# Substitutions in a minibinder against a Metakinetoplastina peptidylprolyl isomerase

The target is a peptidylprolyl isomerase from Metakinetoplastina.

Target sequence: MSRNDCVMMDKIIEGDGKTIPRQGSIVTLDYVGYLPDGRKFDSTIERGKPFVFRVGCGEVIKGWDEGIVQMSKGERSRLTMPPSLAFGSTGFPGIIPPNTVIVFEVTLLDVV

Starting binder sequence: QPSMSFKEFKEAVKKDPFLKKSPVPKFIEEVEKKGLSDKEAAELVLEFLREELRVYMKNGAKLARAAQ

This is the structural model for those sequences.
């Protein structure tokens, strides 16, 4: 992974420092996603439904696979990712423009 | 204040490998029948589209590979 294609992480709230996802772990997250101008494009909190997935297996956007495995249970962190680790040159029509840096504020609620 | 006009968005949906096979095209047709203002229609479609974004984030890479 090149230095230019890294998830930048800023810890907001410390986790337990012990319960850390491994490749294949099932994680439960709360998140809010922001565009660079500060607009929210999605939020699990507003919808009341945490997001559940298998981490480290290419089943989600690359920046999550790379960032979530650096967090511990209970941690809240800001993950800033270049488009190569998020939605790329395609974006997601109507919500994410092409070639857009994405910011997620993520809380790691559970690891199984 | 979307970065894309509703007309431009509809054209993008027709070309996007994930969205063109999603429920979004049919939902747009249903909304267009309602006679709403462009702002009202865009708000409804955007809410629906956010759910499809979550589908994409969780399974979109697999769907993109299958579309080849």

All structures and outcomes described here are computed predictions, and none is an experimental measurement.

## The first loop and helix 3

The first variant combines Met4Ala, Phe18Ile, Glu51Tyr and Met57Phe in the binder, and is predicted to be detrimental to binding. In the parent, here the starting design, Met57 rests against target Trp64, Phe87 and Phe104, Phe18 meets target Phe92, and Glu51 forms a salt bridge with target Arg47. The variant cannot be placed reliably on the target, and no single substitution can be blamed.

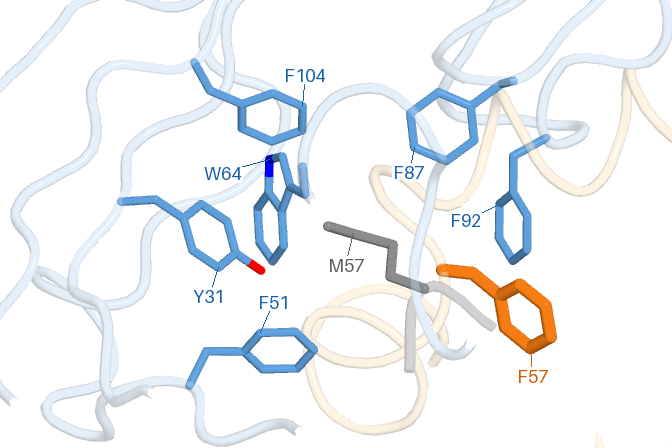
Met57Phe is overlaid on the parent's pose, with the old side chain gray, the new one orange and target residues, including Trp64, Phe87 and Phe104, blue. Dashes in these pictures mark polar contacts in a single prediction; the description keeps to bonds found in a majority of the models.

Between the parent and the Leu19Pro variant, the better predicted binder is the parent. Leu19, in the loop after helix 1, lies against target Phe92 and Pro93, whereas the variant has no dependable bound arrangement. Proline may both shorten this hydrophobic contact and distort the loop.

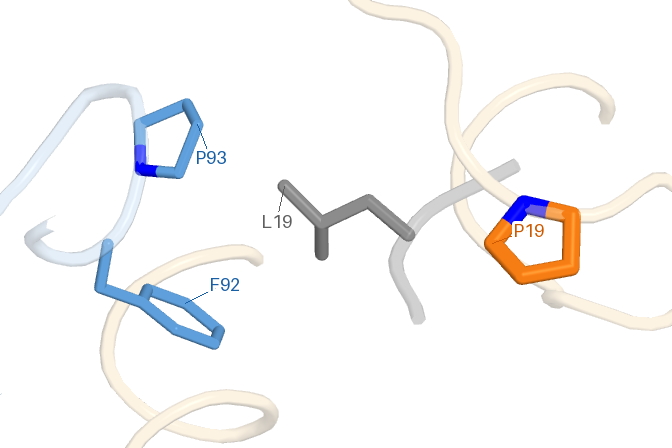
Leu19Pro is superimposed on the parent's pose beside target Phe92 and Pro93.

In models of the complex, the variant with Val45Ile, Glu51Leu, Met57Leu and Lys58Arg binds less favorably than the parent. Besides altering Glu51 and Met57, it replaces Lys58, which lies along target Phe51 and hydrogen-bonds to the backbone of target Val52. Val45 has no persistent target contact. The variant's placement is uncertain, so its contacts cannot be compared.

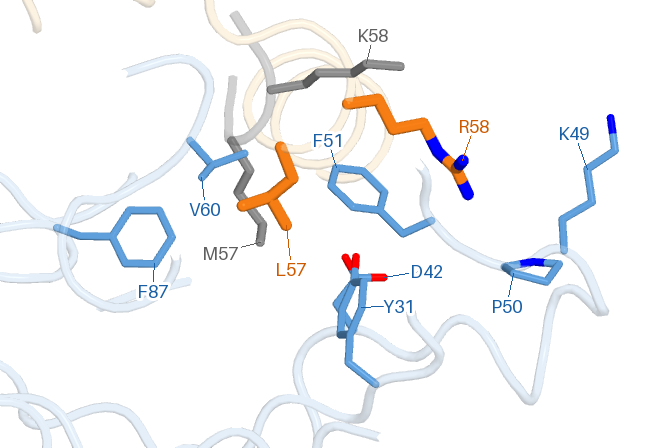
Met57Leu and Lys58Arg appear with target residues including Tyr31, Asp42, Phe51 and Phe87.

## Helix 3 and the turn into helix 4

The pair Asn59Gly and Ala61Pro is predicted to be strongly affinity-enhancing. Binder Asn59 only grazes target Glu59, whereas Gly59 forms a backbone-to-backbone hydrogen bond with it. In helix 4, Ala61 has no lasting contact, but Pro61 sits against target Glu59, Val60 and Ile61. Glycine may ease the turn while proline adds a rigid nonpolar surface, although neither is tested alone. Farther away, Met4 and Leu46 gain contact with target Gly94, while Asp16 and Phe18 loosen from the same target loop. This variant becomes the parent.

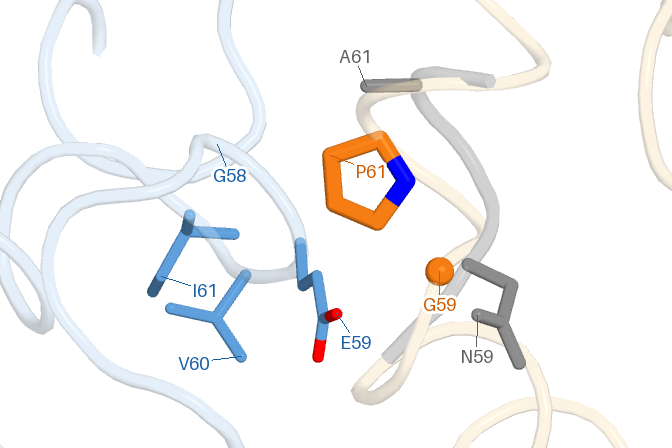
Ala61Pro and Asn59Gly are shown with target Gly58, Glu59, Val60 and Ile61.

For predicted binding, the combination of Leu46Ser, Glu51Phe, Lys58Arg and Gly59Lys is highly detrimental. Ser46 gives up leucine's packing against target Gly94 and Ile95. Arg58 keeps target Phe51 but loses target Phe53 and Val52, and Lys59 lacks the bond to target Glu59. Position 51 has no stable contact in either design, so the other changes are likelier causes.

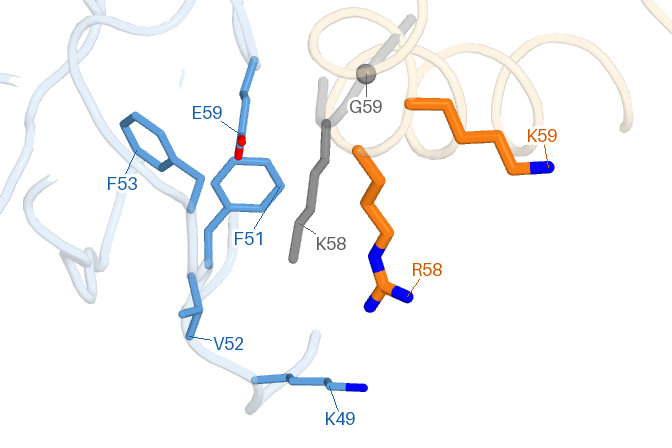
Lys58Arg and Gly59Lys are drawn with target Lys49, Phe51, Val52, Phe53 and Glu59.

Of the parent and the variant carrying Lys58Tyr and Arg65Asn, the parent is expected to bind far better. Tyr58 preserves packing with target Phe51 and Phe53 but not the hydrogen bond to target Val52. In helix 4, Asn65 loses arginine's bond to the backbone of target Gly58. Long, flexible donors may be needed to reach these backbone groups.

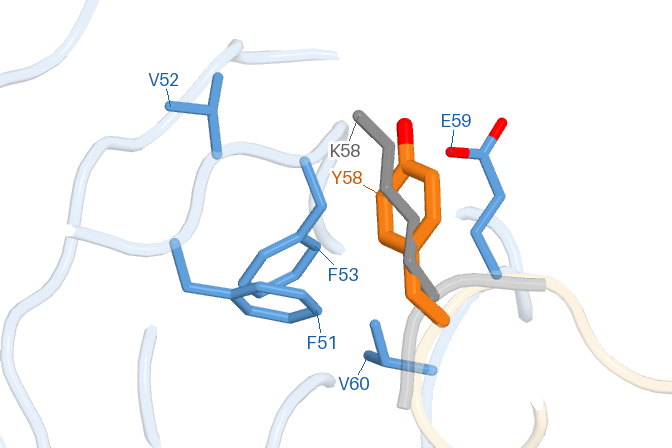
Lys58Tyr is shown among target Phe51, Val52, Phe53, Glu59 and Val60.

When modelled with the target, the variant with Glu51Lys and Tyr56Asn binds far less favorably than the parent. No reliable complex emerges. Tyr56 normally lies against target Phe87 and Phe92, which a small polar asparagine would probably cover poorly. Glu51 has no regular partner in the parent, but reversing its charge could also matter.

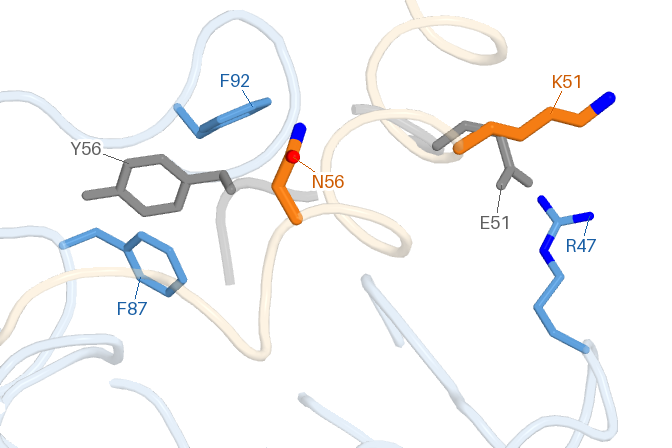
Tyr56Asn and Glu51Lys are overlaid on the parent's pose with target Arg47, Phe87 and Phe92.

Lys39Leu alone is predicted to be strongly affinity-reducing. Neither side chain at this helix 3 position engages the target. Elsewhere, Met4 and Leu46 lose packing around target Gly94, while Asp16, Phe18 and Leu49 gain it along the same loop. This suggests an indirect shift, but the contacts do not explain so large a loss.

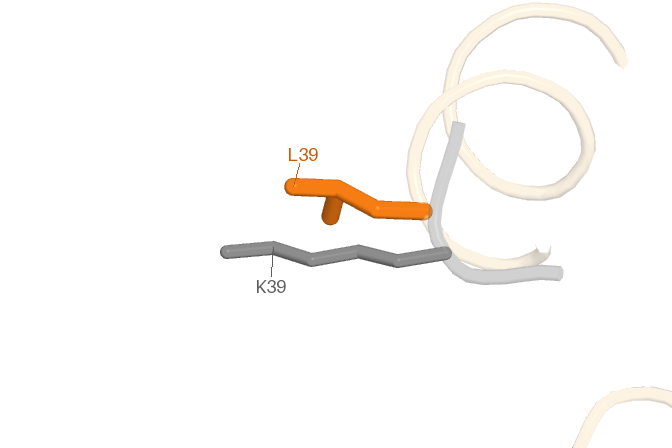
Lys39Leu is shown with no target residue near enough to be drawn.

## The target's Phe92 loop and the flanking contacts

As far as computed binding goes, Asp16His is beneficial. Asp16, in the binder loop after helix 1, only brushes target Thr90 and Pro93. His16 hydrogen-bonds to the backbone of target Gly91 and leans on target Phe92. The gain plausibly arises because histidine offers both a donor and a flat ring, which aspartate lacks. His16 is carried forward in the new parent.

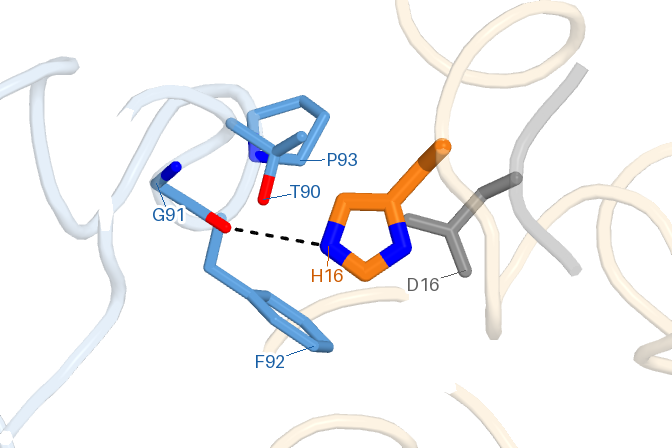
Asp16His appears beside target Thr90, Gly91, Phe92 and Pro93.

Between this parent and a variant with Lys20Arg, Met57Leu, Gly59Asn and Pro61Ala, the better predicted binder is the parent. Ala61 retains target Ile61 but loses target Glu59 and Val60. Leu57 trades target Phe104 for target Tyr31 and Ile61, adding a backbone hydrogen bond to the latter, and position 20 stays out of contact. Asn59 keeps the backbone bond to target Glu59, so that bond does not require glycine. Altered packing at 57 or 61 may account for the decline.

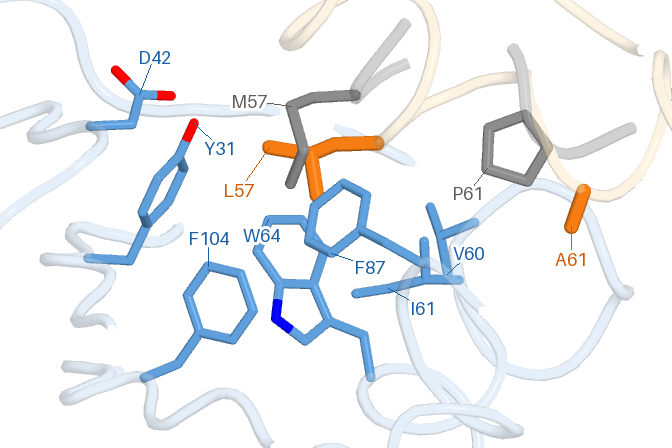
Met57Leu and Pro61Ala are drawn with target residues including Tyr31, Val60, Ile61, Trp64 and Phe104.

In the modelled complex, the variant with Glu43Arg and Glu52Gln binds about as favorably as the parent. Both sites are in helix 3. Position 43 remains off the interface and position 52 only skims target Phe92 in either form, consistent with the small effect of changing their charges. The parent is retained.

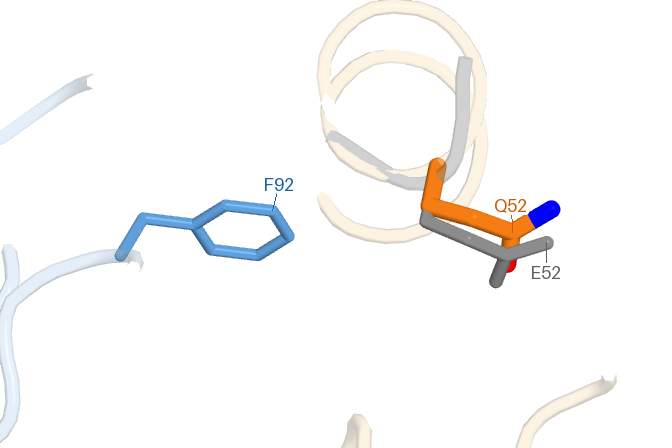
Glu52Gln is shown near target Phe92.

Leu49Tyr is expected to reduce affinity sharply. In helix 3, Leu49 touches target Pro93, while Tyr49 also reaches target Phe92 and Ile95 and hydrogen-bonds to the Pro93 backbone. However, binder Met4, Phe9 and Leu46 all lose target Gly94. The larger ring may gain its own contacts by displacing the loop from its other partners.

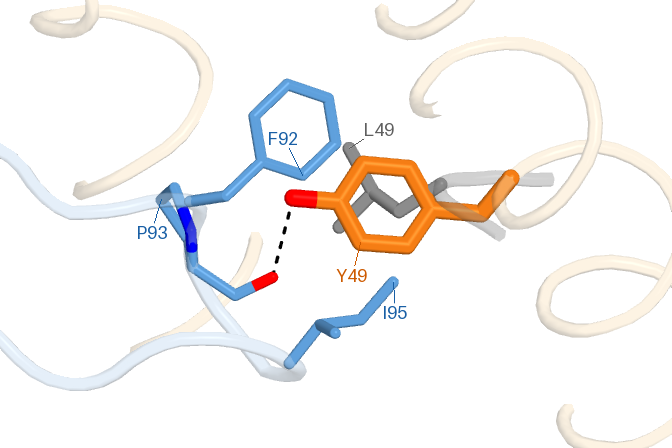
Leu49Tyr appears with target Phe92, Pro93 and Ile95.

For predicted binding, the set Val24Ala, Lys39Leu, Glu52Gln and Leu63Ile is beneficial. Only Gln52 contacts the target, settling against target Phe92 where glutamate had been marginal. His16, Phe18 and Leu46 gain packing with target Pro93, Phe92 and Ile95, respectively, while Leu49 loses target Pro93. Credit cannot be assigned: Glu52Gln is neutral alongside Glu43Arg, and Lys39Leu alone is very unfavorable in an earlier parent, so context appears to matter. All four substitutions pass into the new parent.

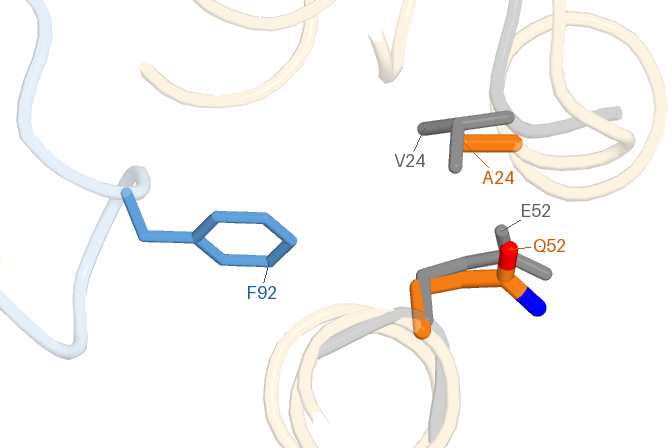
Glu52Gln and Val24Ala are shown with target Phe92.

## The aromatic pocket and its edges

Of the parent and the variant with Leu46Ser and Leu53Val, the parent is by far the better predicted binder. Ser46 loses target Gly94 and scarcely reaches target Ile95. Val53 retains leucine's partners, target Phe41, Phe87, Phe92 and Ile95, but Gln52, Met57 and Pro61 each lose some packing, despite new contacts elsewhere. Both variants containing Ser46 fare much worse, suggesting a need for nonpolar bulk there, although neither isolates it.

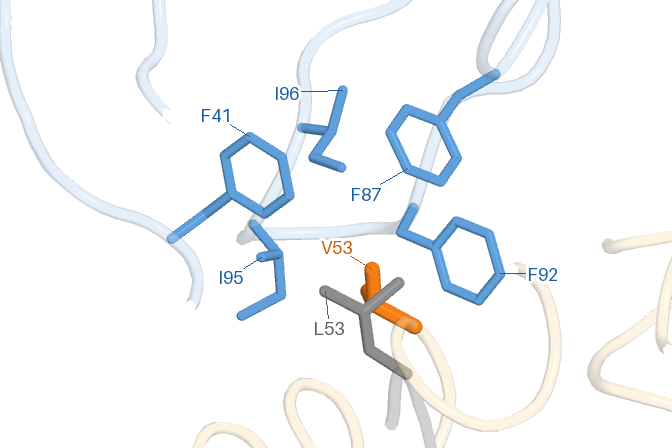
Leu53Val is drawn among target Phe41, Phe87, Phe92, Ile95 and Ile96.

In models of the complex, the Lys62Arg variant binds about as well as the parent. Lys62, in helix 4, lightly touches target Cys57 and Gly58. Arg62 hydrogen-bonds to the backbone of target Cys57 and lies against target Glu59. The cost of ordering and desolvating arginine may offset these additions, and the substitution is not kept.

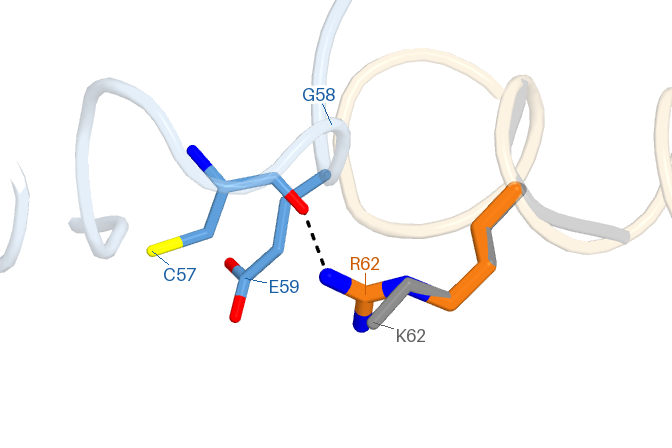
Lys62Arg appears beside target Cys57, Gly58 and Glu59.

Together, Phe9Leu, His16Asn, Arg50Lys and Met57Leu are predicted to be strongly affinity-reducing. In helix 1, Leu9 keeps target Pro93 but loses target Gly94, and Asn16 forfeits histidine's hydrogen bond and ring packing. Leu57 gains target Tyr31 but no longer reaches target Trp64 or Phe104, while Lys50 preserves contact with target Ile95. Losses at both the loop and the pocket probably contribute.

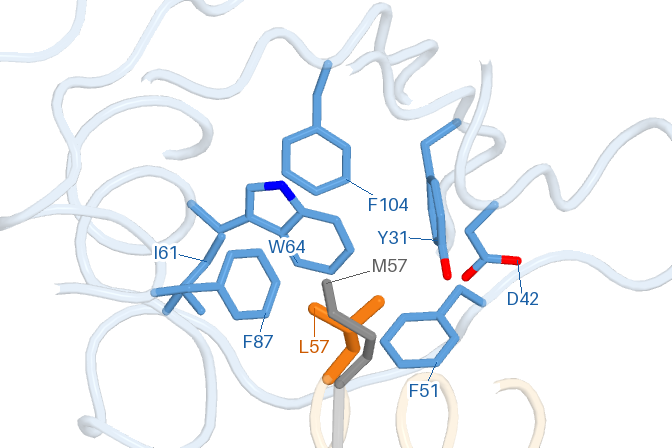
Met57Leu is shown with target residues including Tyr31, Phe51, Trp64, Phe87 and Phe104.

As far as computed binding goes, the combination of Phe9Leu, Arg54Asn, Tyr56Met and Arg65Ser is highly detrimental. Leu9 again loses target Gly94. Asn54 removes a positive charge close to target Arg47, but also the packing against it. Met56 keeps tyrosine's partners, target Phe87 and Phe92. Ser65 lacks the bond to target Gly58, and the unchanged Lys58 loses its bond to target Val52. Any relief of repulsion appears to be outweighed.

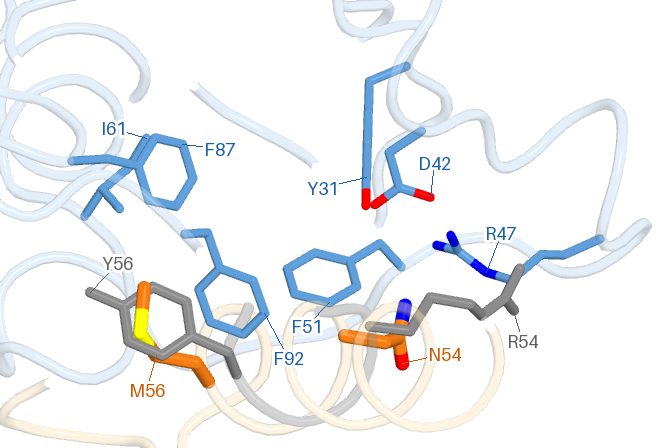
Tyr56Met and Arg54Asn are drawn with target residues including Asp42, Arg47, Phe51, Phe87 and Phe92.

## The interface as a whole

The best design carries Asp16His, Val24Ala, Lys39Leu, Glu52Gln, Asn59Gly, Ala61Pro and Leu63Ile. It is predicted to bind far better than the starting design, and its interface is modelled with confidence.

Final binder sequence: QPSMSFKEFKEAVKKHPFLKKSPAPKFIEEVEKKGLSDLEAAELVLEFLREQLRVYMKGGPKIARAAQ

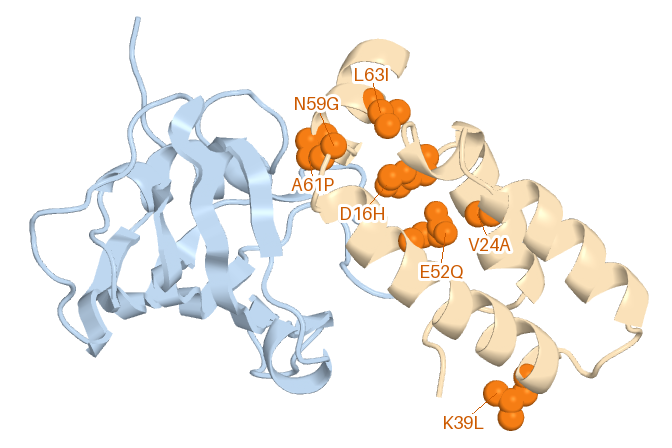
The final complex is shown with the target pale blue, the binder pale orange and the side chains that differ from the start as orange spheres.

The predictions favor a hydrophobic face on binder helix 3 against the target's aromatic residues. Leu53 and Tyr56 share target Phe87 and Phe92, while the long, flexible Met57 reaches target Phe51, Trp64, Phe87 and Phe104. Every variant replacing one of these three fares worse, though always with other substitutions present.

They also favor enclosing the target loop from Thr90 to Ile95 with nonpolar side chains, including binder Met4, Phe9, Phe18, Leu19 and Leu46. At binder position 16, a ring able to donate a hydrogen bond suits this loop, and histidine there is the only gain traced to a single substitution. On the other flank, the preferred arrangement pairs Gly59 with Pro61 against target Glu59 to Ile61, with the long donors Lys58 and Arg65 reaching the target backbone at Val52 and Gly58.

The predictions argue against proline at binder position 19 and tyrosine at 49 and, less directly, against small polar residues at 46, 56 and 65. Added contacts alone do not ensure better predicted binding, so a new side chain is best judged together with the contacts its neighbors keep or lose.